The binder covered a pair of strands on the target and the helices and loops around them, a surface where hydrophobic side chains lay among several arginines. The target was the Programmed cell death protein 2 C-terminal domain-containing protein from Actinomycetes, and the binder was a 63-residue minibinder with one strand and two helices. All structures and binding outcomes here were computed predictions, and none was measured experimentally.

Target sequence: MLRRWWFMERLRPTVPEQRTPEVSKERQQLVLEEWAAARERLDRLVSARVTAVGDVLRTAELPPGAGLSAPPGSDPRARSDCAWAFDAFQAAGKLLDEAADLPDLAAAAVLADRALERFAAVHARAAGQPVPKAARRCFYNPLHMAAEDTSSPARKQHRQRARRRTGPREAAADRRPACPSCRRAILAGQTPDVLPALIPVKLSRLRTARVLVPYYAVPQQWSLWSVCACGAYGDEWPSLVLRGEHRKRAAAARKR

Starting design: SLFNWEIVEYDGPPTEEEAENLIEPLRMLFELPVKNTGATEERYQANLATFERWVEFVRELAQ

In silico complex, binder last:
Amino acid sequence: MLRRWWFMERLRPTVPEQRTPEVSKERQQLVLEEWAAARERLDRLVSARVTAVGDVLRTAELPPGAGLSAPPGSDPRARSDCAWAFDAFQAAGKLLDEAADLPDLAAAAVLADRALERFAAVHARAAGQPVPKAARRCFYNPLHMAAEDTSSPARKQHRQRARRRTGPREAAADRRPACPSCRRAILAGQTPDVLPALIPVKLSRLRTARVLVPYYAVPQQWSLWSVCACGAYGDEWPSLVLRGEHRKRAAAARKR
Amino acid sequence: SLFNWEIVEYDGPPTEEEAENLIEPLRMLFELPVKNTGATEERYQANLATFERWVEFVRELAQ
């Protein structure tokens, strides 16, 4: 009864119907136009987000001991967190300026939001206040916010029974953070609204095709973003961006 | 918006050699979602069947 297609290949068209060359060309043009429109819209949204975060970071005062000019060791956690927040903001700006594809823009948004979250955490600790919860990001599309994590007893029981009934791979897939919309699609056996990537592939010396795939299908040699929800997981991404690693991998993708 | 898996040629259909050059990159792209999402064996086999359909589609583009 329940569908067993939680796997993301369902984004991928079955290719059951043969297309004429004219229909195939029209479809390809439509896909490229939709991608370009999505790119332009995302660029505007991310630019506004990075600007807003920059305004907050520029105008807010640092807590005592958090600044780089403060005596060494006065508050090493606050100093480290502030340095990370400024690096993440700077990386977000660099990604916005240098984006080759949609996942780079999504990473700019993610890192900008995380810069603000880390900065707010430093202020909350300095004020003796509870640290706000960091927003969880949807793995299938990191532009989707607030992956729900309601751990009721019934839900815990259901997940445990599902593990016993399913293999380790399927159980692991159920643990991926997902926004409510993507989660509903996955539970219904439908394709969630994933973040796409447009990957160049050489046909010959003179011709390159492009393949539209889920961003997490992209090999790590060609993208920083495929296993980390565009910088949502882990703290290494700002420094890698600032060293140009995202450009190196994008260039490697074009050489294939 | 409907972002599906798609092959986008720039200028006319591929030659037979060009179509064959796509097969290994496509294999990699079809296999990595299984690894990254932890799919079951059933879903893995369904993914391979889909890959085989894409190989047919790519070769038909060259005809």

Each step made substitutions in the running best, initially the starting design, and the variant was ranked against it.

## Step 1: I7->L and L22->K

I7, on the binder's strand, only grazed target Q28, A209 and R210, while L22, in the first helix, packed against target V201 and L203. With I7->L and L22->K, predicted binding was reduced, and neither was kept. The variant could not be placed reliably on the target. A lysine among hydrophobic side chains was a plausible cause, though the two substitutions were not separated.

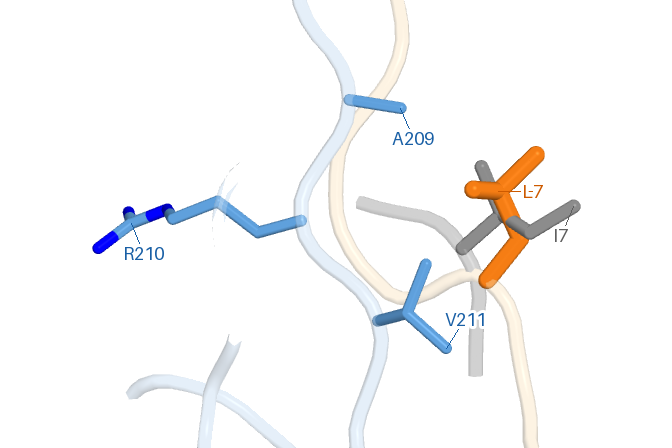
Binder I7->L, with the old side chain in gray, the new one in orange, and target A209, R210 and V211 in blue. Each close-up shows one of several predicted models, with close polar atoms joined by dashes; the discussion ignores those that don't recur across predictions.

## Step 2: E18->P and P33->A

Both positions lay in the binder's first helix. E18 packed against target L203, hydrogen-bonded to S204 and formed a salt bridge with R207, while P33 rested on target Y216 and A217. The predicted effect of E18->P with P33->A was negative, so the starting design stood. No dependable pose emerged. Proline could not supply glutamate's charge and may have distorted the helix, although P33->A may also have contributed.

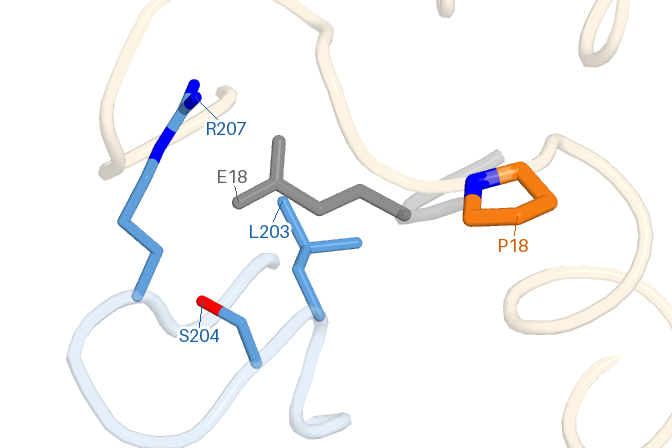
Binder E18->P near target L203, S204 and R207, with the variant laid onto the earlier design's pose.

## Step 3: L26->A

L26->A shortened a first-helix side chain that just brushed target V211. It was computed to be unfavorable and was dropped. The binding arrangement became uncertain, which so light a contact hardly explained. Leucine may also have supported the binder's own fold.

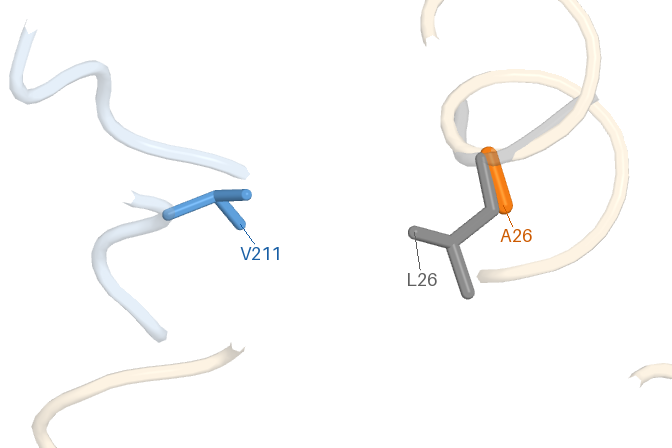
Binder L26->A beside target V211.

## Step 4: Y10->L and P25->G

Y10, in the loop after the binder's strand, had no lasting target contact, and P25, in the first helix, lay against target V201. Together, Y10->L and P25->G greatly improved predicted binding, and the variant became the running best.

The pose shifted. Binder L10 made a backbone hydrogen bond to target Q28, while G25 scarcely reached target V201. Elsewhere, binder I7 met target V23, and binder S1 gained a backbone hydrogen bond to target T191. Removing a bulky ring and a rigid proline may have let the binder settle differently, but neither substitution could be credited alone.

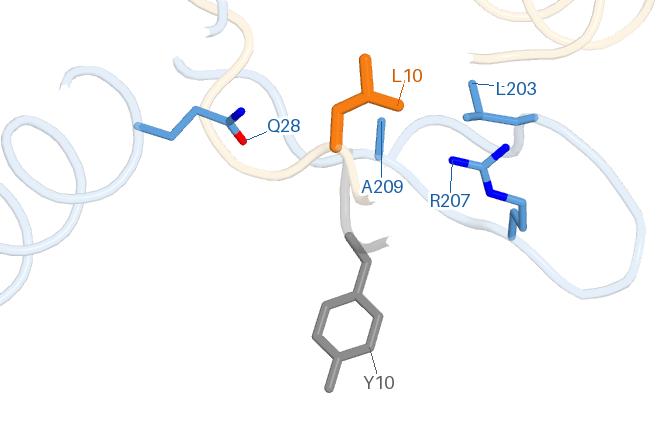
Binder Y10->L with target Q28, L203, R207 and A209, the old binder laid onto the new pose.

## Step 5: V8->S and N21->E

Binder V8 packed against target V31 and L32 and paired its strand backbone with that of R210. N21, in the first helix, touched target L203 and hydrogen-bonded to its backbone. V8->S with N21->E was predicted to destabilize the complex severely, and both were discarded. There was no trustworthy pose to inspect. Serine probably gave up hydrophobic packing, and glutamate, unlike asparagine, had no side-chain donor to offer a backbone carbonyl.

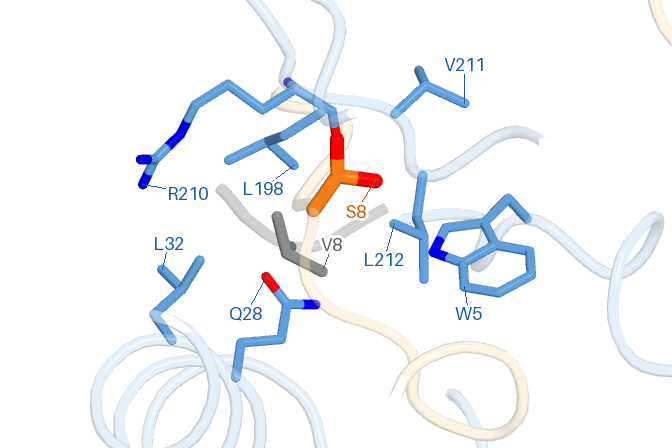
Binder V8->S among target W5, Q28, L32, L198, R210, V211 and L212.

## Step 6: L29->K and L61->K

L29, in the binder's first helix, sat on target I199, V211, V213 and A217, and L61, in the second, touched target V23. Predicted binding was sharply reduced by L29->K and L61->K, leaving the running best as it was. The variant found no well-defined position. Either lysine may have been costly, because burying a charge strips away its water without compensation from nonpolar neighbors.

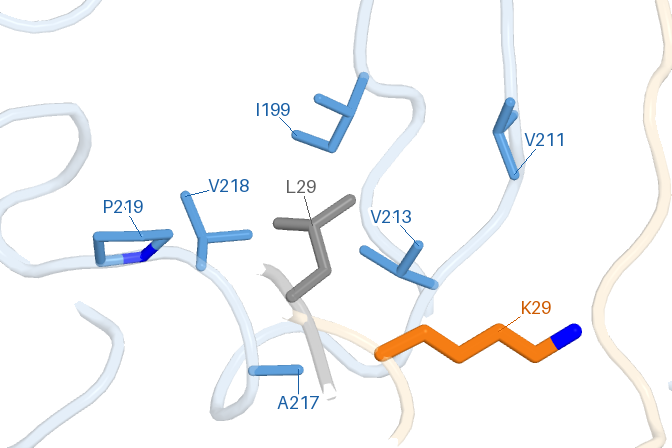
Binder L29->K with target I199, V211, V213, A217, V218 and P219.

## Step 7: T15->Y

T15->Y enlarged a binder loop residue that lightly touched target R207. Predicted binding was essentially unchanged, and threonine stayed. Tyrosine also only skimmed R207, and binder L29 lost its contact with target A217. The position was probably too peripheral for a ring to add useful packing.

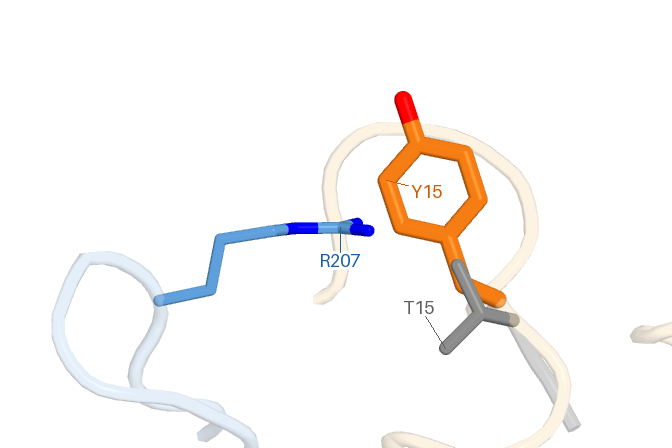
Binder T15->Y next to target R207.

## Step 8: I7->F and E9->D

Binder I7 now rested on target V23. E9, just past the strand, made a backbone hydrogen bond to target Q28 and both packed and formed a salt bridge with R210. The combination of I7->F and E9->D was computed to be unfavorable and was set aside.

In a shifted pose, F7 lay against target Q28, V31, L32, L198 and L212, while D9 kept the salt bridge and paired with the backbone of target R210. Despite other new contacts, binder E6 lost its salt bridge to target R27 and its backbone pairing with L212. The ring may have gained its packing by pulling the strand out of register.

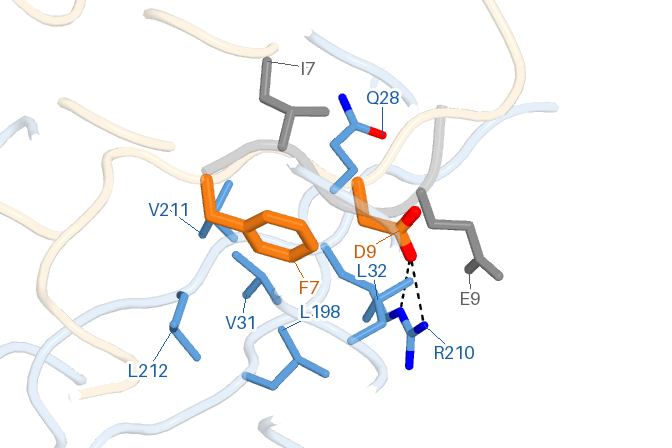
Binder I7->F and E9->D with target Q28, V31, L32, L198, R210, V211 and L212.

## Step 9: I7->F and N21->F

I7->F, at the contact with target V23, was next combined with N21->F, which replaced the binder's hydrogen-bond partner for the backbone of target L203. The predicted effect was strongly negative, and neither was retained. No reliable complex was modelled. Both variants that replaced N21 fared very poorly, suggesting that its amide mattered, though each carried a second substitution.

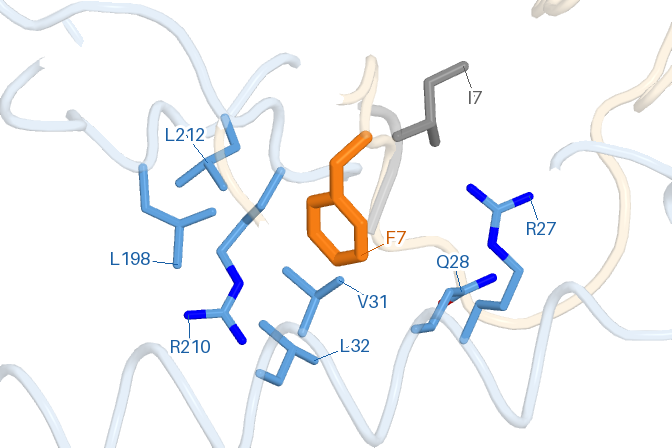
Binder I7->F amid target R27, Q28, V31, L32, L198, R210 and L212.

## Step 10: W5->P and L32->A

Binder W5, in the loop before the strand, leaned on target V213, and binder L32, in the first helix, on target A217 and P219. W5->P with L32->A was predicted to stabilize the complex greatly, and both were carried forward.

P5 made a backbone hydrogen bond to target R19, and A32 kept both of leucine's partners. Binder E6, N36 and T37 gained packing on target L212, V227 and F139, respectively, although binder S1 and L29 lost some contacts. Smaller side chains may have allowed a closer fit, with the share of each unresolved.

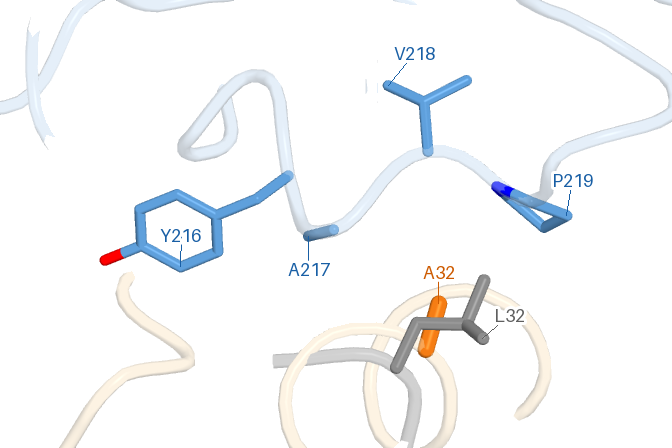
Binder L32->A facing target Y216, A217, V218 and P219.

## Step 11: W54->Y and F57->L

In the binder's second helix, W54 and F57 both covered target P21 and V23, with F57 also touching target E22. W54->Y and F57->L were together computed to be highly unfavorable, so the original rings stayed. Y54 instead contacted target V211 and hydrogen-bonded to the backbone of L212, while L57 kept phenylalanine's partners. The contacts alone did not explain so large a loss, but smaller side chains may have covered this target loop less fully.

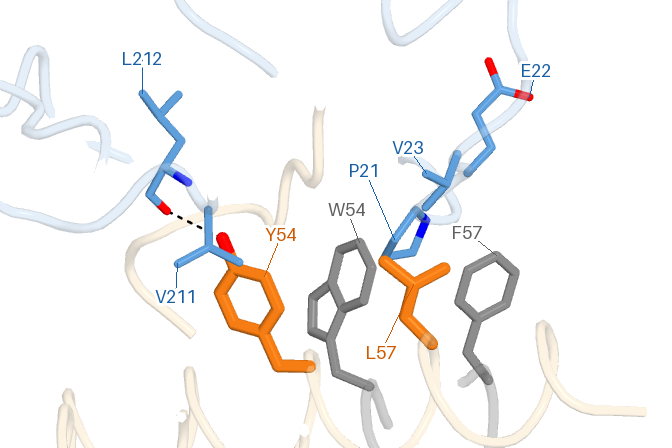
Binder W54->Y and F57->L with target P21, E22, V23, V211 and L212.

## Step 12: R43->E

R43->E reversed the charge of a second-helix residue that hydrogen-bonded to the backbone of target A173. Predicted binding was improved, giving a new running best. E43 formed salt bridges with target R175 and R176, and binder T40 gained packing against R175. The benefit of this lone substitution probably came from placing a negative charge beside the arginines.

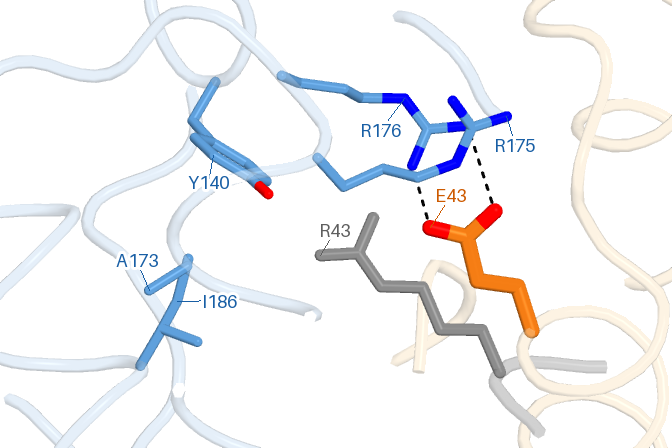
Binder R43->E near target Y140, A173, R175, R176 and I186.

## Step 13: N4->D and R53->A

N4, in the binder's opening loop, made glancing contact with target E17, T191, L212 and P214, and R53, in the second helix, lay on target Q18. N4->D with R53->A left predicted binding about the same and was not adopted. D4 formed a salt bridge with target R19, and A53 touched target P21. The new bridge may have added little, or the two effects may have cancelled.

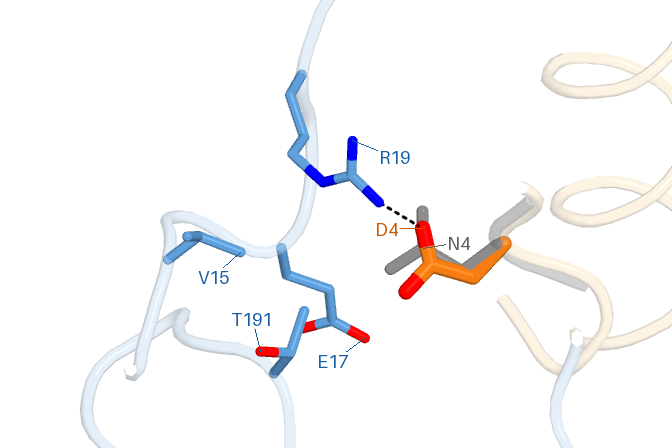
Binder N4->D with target V15, E17, R19 and T191.

## Step 14: E9->D and L10->I

Binder loop residues E9 and L10 both made backbone hydrogen bonds to target Q28, and E9 also formed a salt bridge with target R210. The predicted effect of E9->D and L10->I was neutral, and the running best was retained. These bonds all survived, as might be expected of similar side chains. That tolerance pointed toward I7->F as the likelier cause of the loss in step 8.

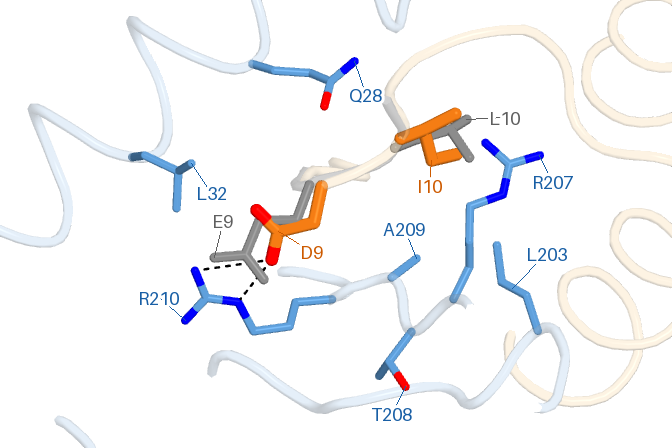
Binder E9->D and L10->I with target Q28, L32, L203, R207, T208, A209 and R210.

## Step 15: E9->M and M28->R

E9->M removed the binder charge that paired with target R210, and M28->R altered a first-helix residue resting on target W222. The pair was predicted to destabilize the complex and was rejected. M9 packed against target Q28, V31, L32 and R210, with a backbone bond to R210 but no salt bridge. R28 still touched target W222 but lay near R256, and binder P5 and E6 lost their bonds to target R19. Lost charge pairing and new repulsion may both have contributed.

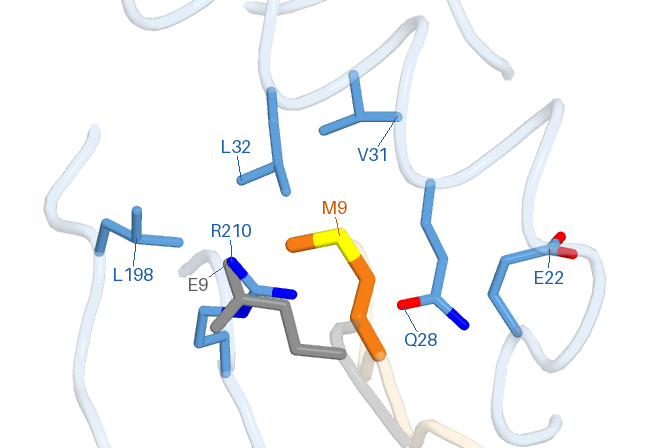
Binder E9->M with target E22, Q28, V31, L32, L198 and R210, the old binder laid onto the new pose.

## The overall best design

The variant from step 12 ranked highest, with predicted binding greatly improved over the start. It carried W5->P, Y10->L, P25->G, L32->A and R43->E.

Final design: SLFNPEIVELDGPPTEEEAENLIEGLRMLFEAPVKNTGATEEEYQANLATFERWVEFVRELAQ

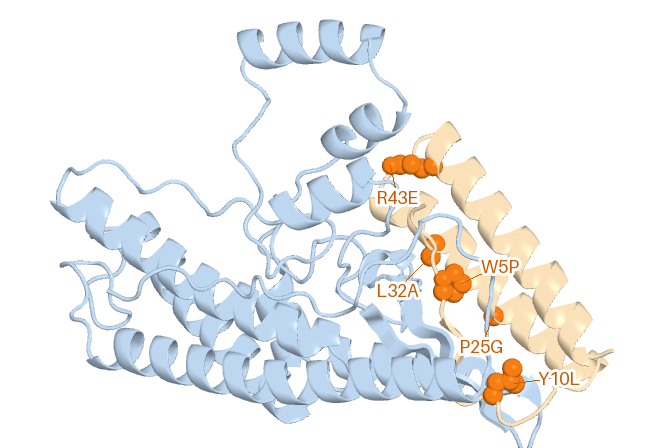
The whole final complex, with the target in pale blue, the binder in pale orange and side chains that differ from the start as orange spheres.

## What the predictions favored

The predictions favored a binder strand paired through E6 and V8 with the backbone of target L212 and R210, with a hydrophobic side chain at position 8. Acidic residues suited the target's arginines: binder E6 met R12, R19 and R27, E9 met R210, E18 met R207, and E43 met R175 and R176. Of these, only E43 was tested alone.

The favored helices offered leucines at 22, 26 and 29 to the target's strands and an amide at 21 to the backbone of target L203. Binder W54, F57 and L61 covered the loop around target V23. Smaller residues at binder positions 5, 10, 25 and 32 were favored in the pairs tested.

Judging mostly from paired substitutions, the changes to avoid were lysine on hydrophobic patches, arginine near target R256, proline at binder position 18, phenylalanine at 7, and smaller side chains at 8, 26, 54 and 57.